Researcher: The target is a MoaD/ThiS family protein from Aeromonas.

Target sequence: MNEINVSVSVPKAIGESSKITMFGTDSVFNIITNNTSSDVYERIFTNERKFNRFVLVYLNGERIKEPSTMLSNINNEIDIIIPMAGG

Starting minibinder: DDEELELSSESRRLIRKLKREIYPNFGRNVRRINRSSGDDDDDDDDIAALLSRMSPSELEEVQEEITEEIDKIMDKANSDQRRALIWWLTNAD

Folding the sequences together gives this model.
């Protein structure tokens, strides 16, 4: 297993972004839920473990629609966009 | 203490282009949803007032429509344009 780097960026109005170094890979769902507070990830995910439909999630600049998406790169950027989150 | 120091001049130019595409659509969507209150006041102060008067379902509609417009722009953009817009959306006021 190789070491990977992951950044999780959230809108500044709702929380703090984080950077993670880990071994192996994991799903976007697990990475987000393990590295944001419940107040934050409850805004990102529905009760059915799907992205909320007014939330955009990008992995390395590509829109992903499934939280089960597995990370595949050495450097991974997860960007979470919630339009109008600050107001 | 802006965080735009890591953007190339090409990316900054792309951000300006994308801002011009998003702002007109945002204003149109807010006005369309608030059609019953009219378009008497078009300045920036009124958008906040319009949003504050919307029901939760109207706010979700505005959010969803903005999300769809952003998704359409991203779908047509190359990866550099996407990164510039993502940065703008996470750091804009």
């Amino acid at each position: 297993m190789n070491e990977i780097n992951v950044s999780v960026s959230v809108p500044k109005a709702i929380g703090e972004s984080s950077k993670i170094t880990m071994f192996g890979t994991d799903s976007v769902f697990n990475i987000i839920t393990n590295n944001t507070s419940s107040d934050v990830y409850e805004r990102i995910f529905t009760n059915e473990r799907k992205f909320n439909r007014f939330v955009l999630v990008y992995l390395n600049g590509e829109r992903i629609k499934e939280p089960s998406t597995m990370l595949s790169n050495i450097n991974n950027e997860i960007d979470i966009i919630i339009p109008m989150a600050g107001g | 203490d802006d965080e735009e120091l890591e953007l190339s001049s090409e990316s900054r130019r792309l951000i300006r282009k994308l801002k011009r595409e998003i702002y007109p659509n945002f204003g149109r969507n807010v006005r369309r949803i608030n059609r019953s209150s009219g378009d008497d006041d078009d300045d920036d102060d009124d958008i906040a007032a319009l949003l504050s008067r919307m029901s939760p379902s109207e706010l979700e509609e505005v959010q969803e429509e903005i999300t769809e417009e952003i998704d359409k722009i991203m779908d047509k953009a190359n990866s550099d344009q996407r990164r510039a817009l993502i940065w703008w959306l996470t750091n804009a006021d």

Modeller: All structures and binding effects here are predictions from a model, so experiments might show something different.

Researcher: What does E3Q+T67E do to the starting binder?

Modeller: The pair is computed to be unfavorable. Binder E3, in a loop near the N-terminus, has no lasting contact with the target, while T67 in helix 3 rests against the target's L56. The mutant can no longer be placed on the target with confidence. A charged glutamate plausibly suits that leucine less well than a compact threonine, though the two substitutions cannot be judged separately. The starting design remains the parent, the best design so far.

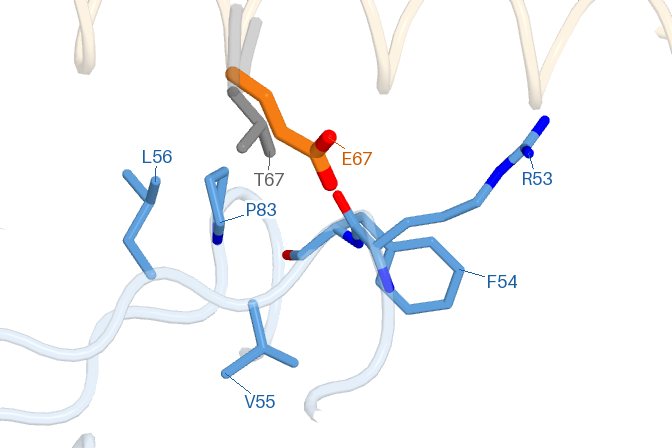
T67E is shown near target R53, F54, V55, L56 and P83, with the mutant laid onto the parent's pose, the old side chain gray, the new one orange and target residues blue. Throughout, dashed lines are the polar contacts of just the one model drawn; only those that persist from model to model count as bonds in the text.

Researcher: And E3D+T67Q, at the same positions?

Modeller: This combination is also computed to be unfavorable, and its position on the target is again uncertain. Glutamine is neutral, so if binder position 67 is responsible, charge cannot be the whole problem. Glutamine and glutamate are both long and polar, which may be awkward beside the target's L56. Position 3 changes too, so this is only an inference. The parent stays.

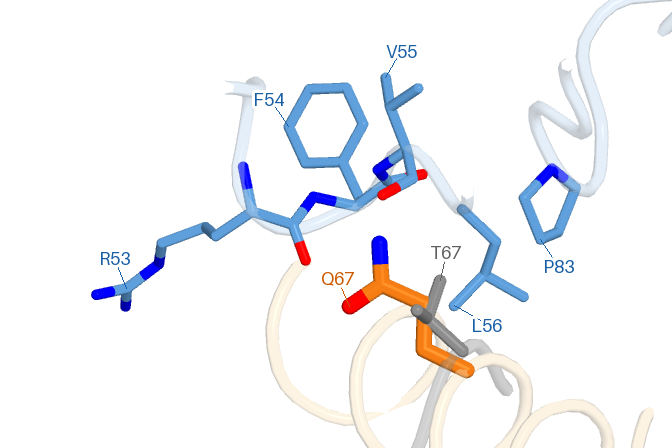
T67Q is shown near target R53, F54, V55, L56 and P83, with the mutant laid onto the parent's pose.

Researcher: How does Q63V in helix 3 fare?

Modeller: It is computed to be unfavorable and is dropped. The binder's Q63 lies against the target's F54 and M84 and makes a hydrogen bond to the backbone of target P83. With valine there is no reliable binding pose. Valine is hydrophobic, like those neighbors, but it may be too short to span them, and its side chain offers no hydrogen bond in compensation.

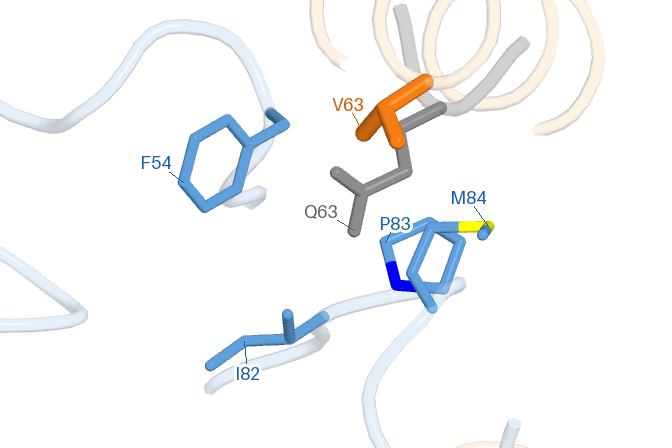
Q63V is shown with target F54, I82, P83 and M84.

Researcher: What about F26M in helix 1?

Modeller: The computed effect is neutral, so the parent keeps its phenylalanine. Binder F26 touches the target's M84, whereas methionine makes no persistent contact. That contact seems dispensable, perhaps because binder L51, Q63 and I66 also surround M84.

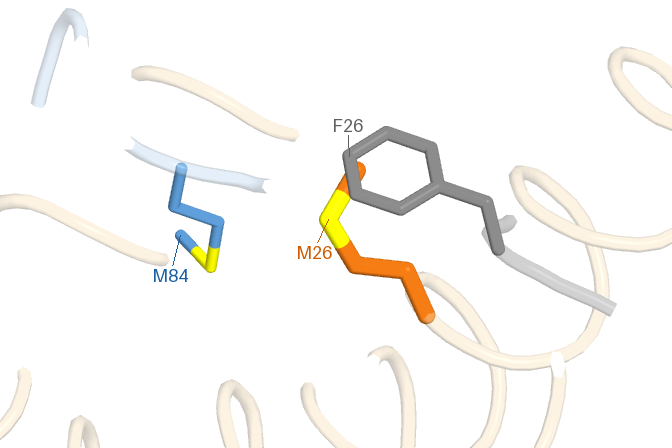
F26M is shown with target M84.

Researcher: What happens with R82I in helix 4?

Modeller: That substitution is computed to be unfavorable. The binder's R82 forms a salt bridge with the target's E62, and with isoleucine the model cannot settle on a pose. A short, uncharged side chain cannot pair with a carboxylate, which suggests that the bridge helps hold helix 4 in place. Arginine stays.

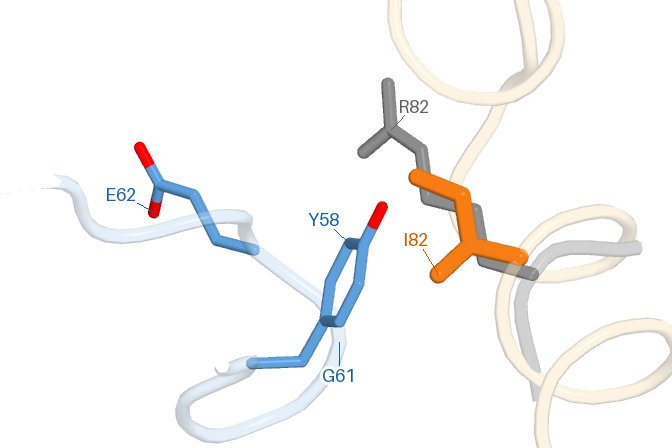
R82I is shown with target Y58, G61 and E62.

Researcher: How does L51S+E64A compare with the parent?

Modeller: Together they are computed to be favorable, and this mutant becomes the parent. In binder helix 2, L51 leans on the target's M84, which serine only grazes. In helix 3, E64 gives up its salt bridge with the target's R53, and alanine sits against that arginine instead. Binder T67 also gains a hydrogen bond to the backbone of target F54.

An exposed salt bridge can be worth little because water competes for both charges. Alanine also favors helices, and its small size may let helix 3 settle closer to the target. Either substitution could account for the gain, however.

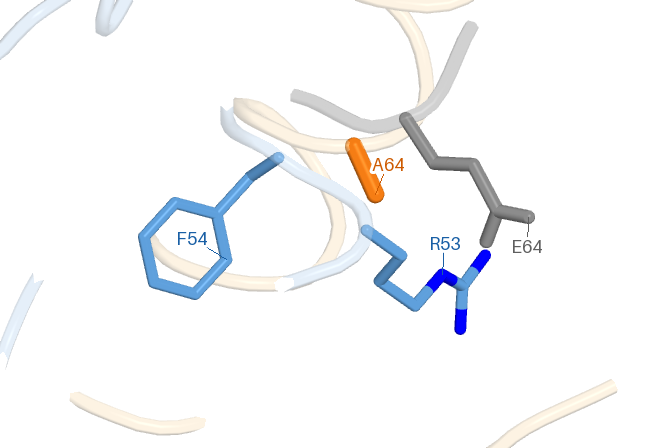
E64A is shown with target R53 and F54.

Researcher: What comes of L14I in helix 1?

Modeller: It is computed to make little difference and is not carried forward. In this parent, binder L14 reaches the target's M84. Isoleucine has the same size but branches nearer the backbone, and it does not maintain the contact. As with F26M, helix 1 loses a contact with M84 at no clear cost.

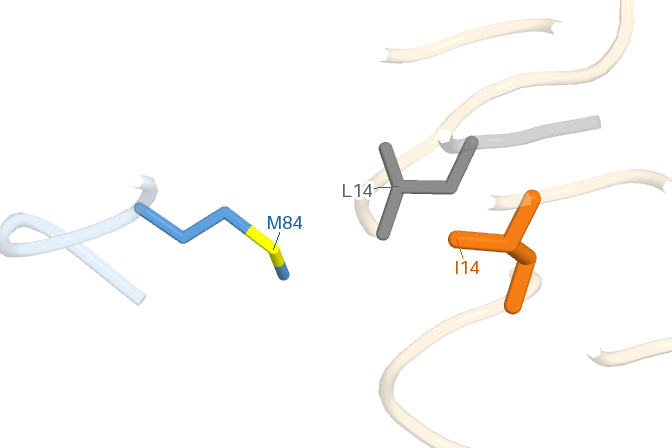
L14I is shown with target M84.

Researcher: And I86F in helix 4?

Modeller: Phenylalanine there is computed to be unfavorable. The binder's I86 nestles among the target's Y58, G61, D79 and I81, largely on the face of a sheet. The ring keeps D79 and I81 but loses Y58 and G61. Elsewhere, binder R82 loses its salt bridge with target E62, and binder Q63 loses touch with target M84. Binder N91 gains packing and a hydrogen bond with target K12, evidently not enough to compensate. The spread of changes suggests that the bulkier ring shifts the binder. The parent keeps isoleucine.

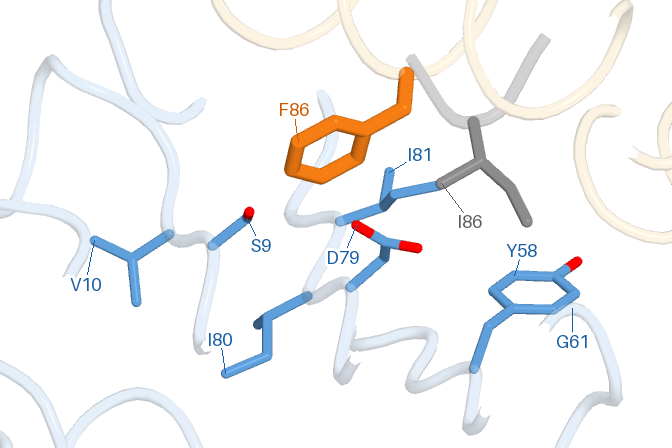
I86F is shown with target S9, V10, Y58, G61, D79, I80 and I81.

Researcher: What does I86W do?

Modeller: Tryptophan is computed to be strongly unfavorable and is discarded. The model no longer finds a trustworthy pose, so nothing can be said to replace isoleucine's fit against the target's Y58, G61, D79 and I81. The penalty grows from phenylalanine to tryptophan, as one would expect if this site has room for a branched aliphatic side chain but little more.

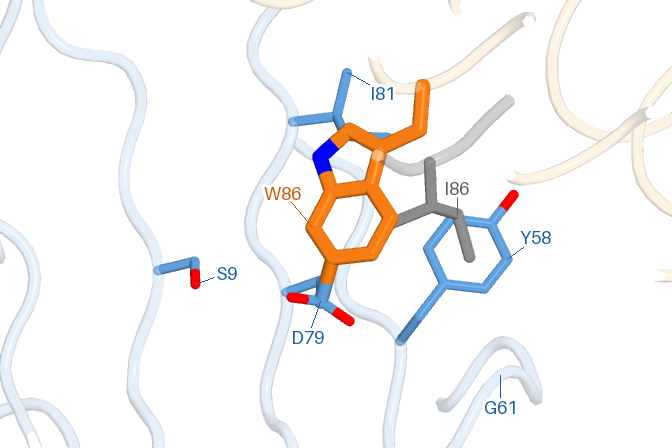
I86W is shown with target S9, Y58, G61, D79 and I81.

Researcher: How about T90I+D93Q, toward the binder's C-terminus?

Modeller: This pair is computed to be favorable and gives a new parent. Binder T90 in helix 4 only skims the target's V10, P11, K12, I80 and I81, while isoleucine settles against target S9 and D79. At the end of the binder, D93 has no stable contact, and glutamine brushes target P11, I82, P83 and M84. Isoleucine may cover the strands more fully, and a neutral glutamine may be easier to accommodate near that nonpolar stretch than aspartate. Their separate contributions are unknown.

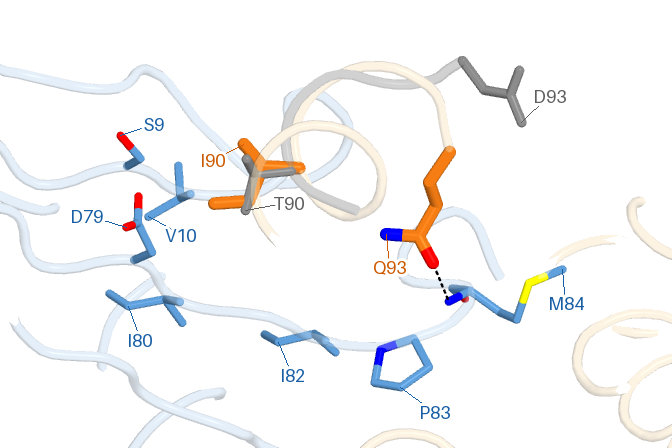
T90I+D93Q is shown with target S9, V10, D79, I80, I82, P83 and M84.

Researcher: What is the effect of I66L in helix 3?

Modeller: It is computed to be about neutral. Binder I66 contacts the target's P83 in this parent. Leucine keeps that contact and adds target M84, which binder L59 now touches too. Either aliphatic shape appears to suit the spot, and extra contact with M84 brings no clear benefit. The parent is unchanged.

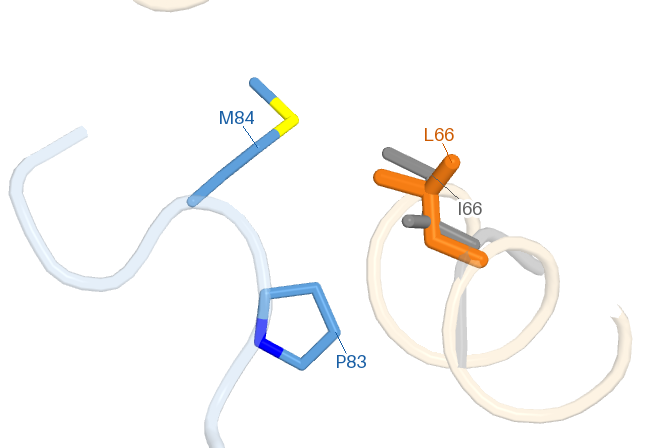
I66L is shown with target P83 and M84.

Researcher: And Y23E in helix 1?

Modeller: No appreciable change is computed, and tyrosine stays. The binder's Y23 lies against the target's M84, while glutamate has no regular partner on the target. Even replacing a ring with a charge is tolerated here, which again suggests that individual helix 1 contacts with M84 matter little.

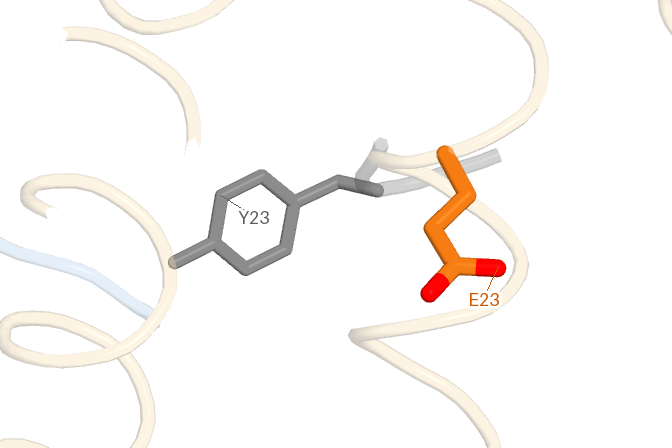
Y23E is shown with the old binder laid onto the new pose and no target residue close enough to be drawn.

Researcher: What does E58D in helix 3 do?

Modeller: The substitution is computed to be favorable, and the mutant takes over as parent. Neither glutamate nor aspartate at binder position 58 makes lasting contact with the target. The charge is the same and the side chain is just one carbon shorter. An effect on the binder's own structure is possible, but the contacts do not explain the gain.

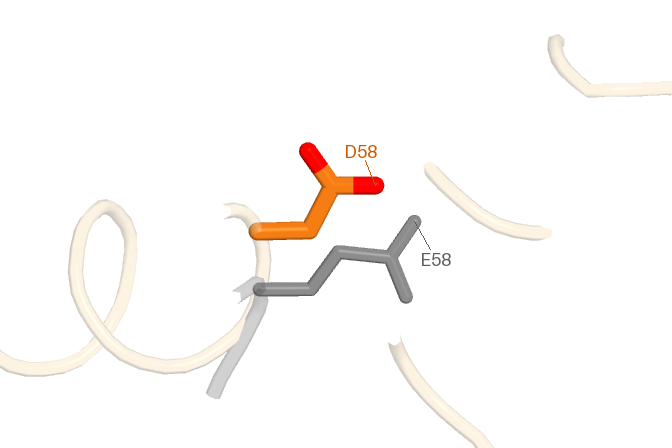
E58D is shown with no target residue close enough to be drawn.

Researcher: How does Q63W turn out?

Modeller: Tryptophan here is computed to be favorable, so it joins the parent. Beforehand, binder Q63 touches the target's F54 and hydrogen-bonds to the backbone of target P83. Tryptophan gives up that bond but lies against both F54 and M84. Binder E68 gains a salt bridge with target R53, binder I90 reaches target I81, and binder N91 meets target K12, while binder I66 loses contact with target P83.

Valine and tryptophan both give up glutamine's hydrogen bond, yet they have opposite outcomes, albeit in different parents. Reach and surface area are the likelier distinction, since a broad ring can cover the phenylalanine and the methionine together.

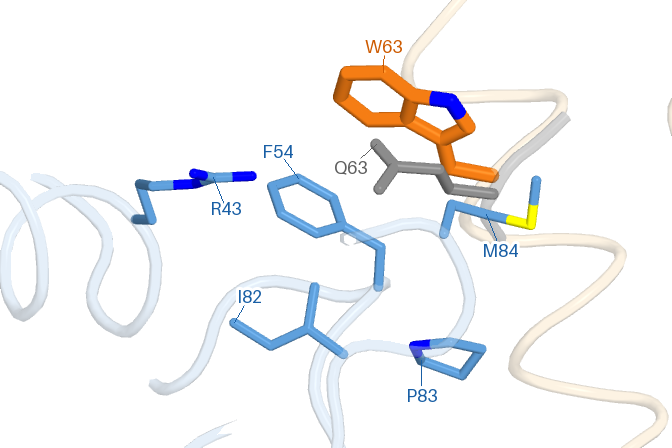
Q63W is shown with target R43, F54, I82, P83 and M84.

Researcher: What about T67A on its own?

Modeller: Alanine is computed to be unfavorable, so threonine is retained. Binder T67 hydrogen-bonds to the backbone of the target's F54 and fits against target F54, L56 and P83. Alanine still touches F54 and L56 but loses the bond and the P83 contact. Binder D71 also loses target L56, and binder I90 loses target I81. Threonine seems well matched because it offers a hydroxyl for the backbone and a methyl for nonpolar neighbors in a small volume. That also fits the earlier mutants with longer side chains here.

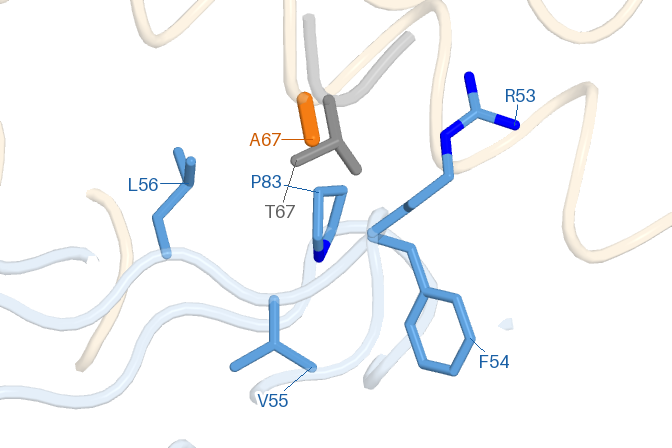
T67A is shown with target R53, F54, V55, L56 and P83.

Researcher: What happens with L5E in the N-terminal loop?

Modeller: It is computed to be unfavorable and is left out. Binder position 5 has no sustained contact with the target as either leucine or glutamate, so the interface offers no explanation. Another negative charge in an already acidic segment might disturb the binder itself, but that is a guess.

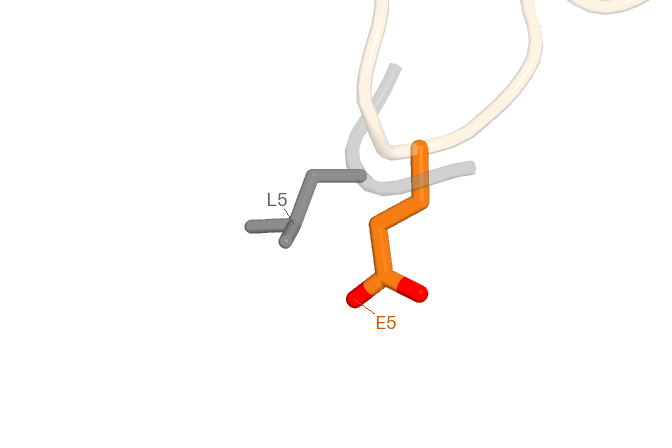
L5E is shown with no target residue close enough to be drawn.

Researcher: And I22M in helix 1?

Modeller: This mutant is computed to be markedly unfavorable, and the parent stands. Binder I22 makes no consistent contact with the target. Methionine just grazes target P83, and binder Q93 gains a contact with target G86. Those small additions do not explain so large a loss. Isoleucine may support the binder's own packing in a way that the longer, flexible methionine cannot.

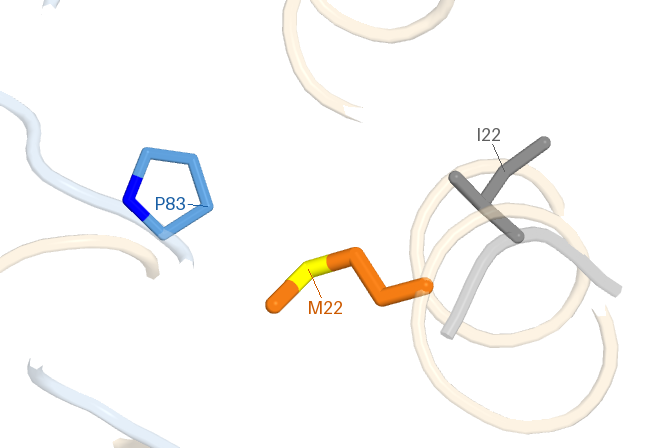
I22M is shown with target P83.

Researcher: Which design is best overall?

Modeller: The one carrying L51S+E58D+Q63W+E64A+T90I+D93Q. It is computed to be far more favorable than the start, and its interface is predicted with confidence.

Final minibinder: DDEELELSSESRRLIRKLKREIYPNFGRNVRRINRSSGDDDDDDDDIAALSSRMSPSDLEEVWAEITEEIDKIMDKANSDQRRALIWWLINAQ

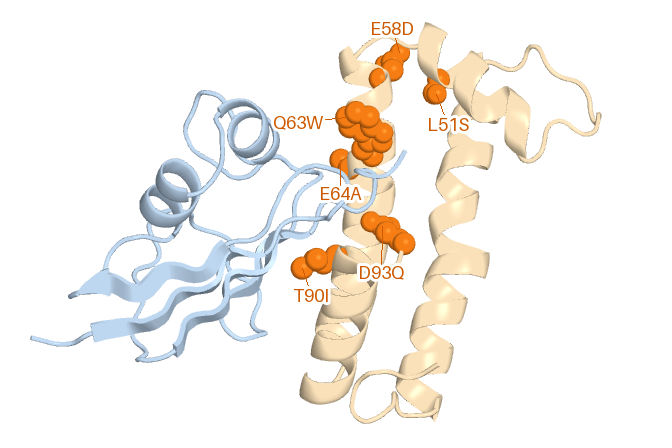
The whole final complex is shown with the target pale blue, the binder pale orange and the side chains that differ from the start as orange spheres.

Researcher: What does this target want from a binder?

Modeller: The predictions favor an interface carried by binder helices 3 and 4. On helix 3, they favor a broad aromatic side chain at 63 covering the target's F54 and M84, and threonine at 67 bonding to the F54 backbone beside target L56 and P83. Position 66 accepts isoleucine or leucine. On helix 4, they favor arginine at 82 facing target E62, and isoleucine at 86 against target Y58, D79 and I81.

Serine at 51 with alanine at 64, and isoleucine at 90 with glutamine at 93, are supported only as pairs. The final model also has salt bridges from binder E61 and E68 to target R53, binder D71 to target R63, and binder R83 to target E77, though no mutant tests them directly.

The predictions argue against valine at binder position 63, alanine and probably long polar side chains at 67, isoleucine at 82, and large rings at 86. Individual helix 1 contacts with target M84 appear expendable. Positions with no lasting target contact still need care, as the predictions favor leucine at 5, isoleucine at 22 and aspartate at 58 for reasons the interface does not reveal.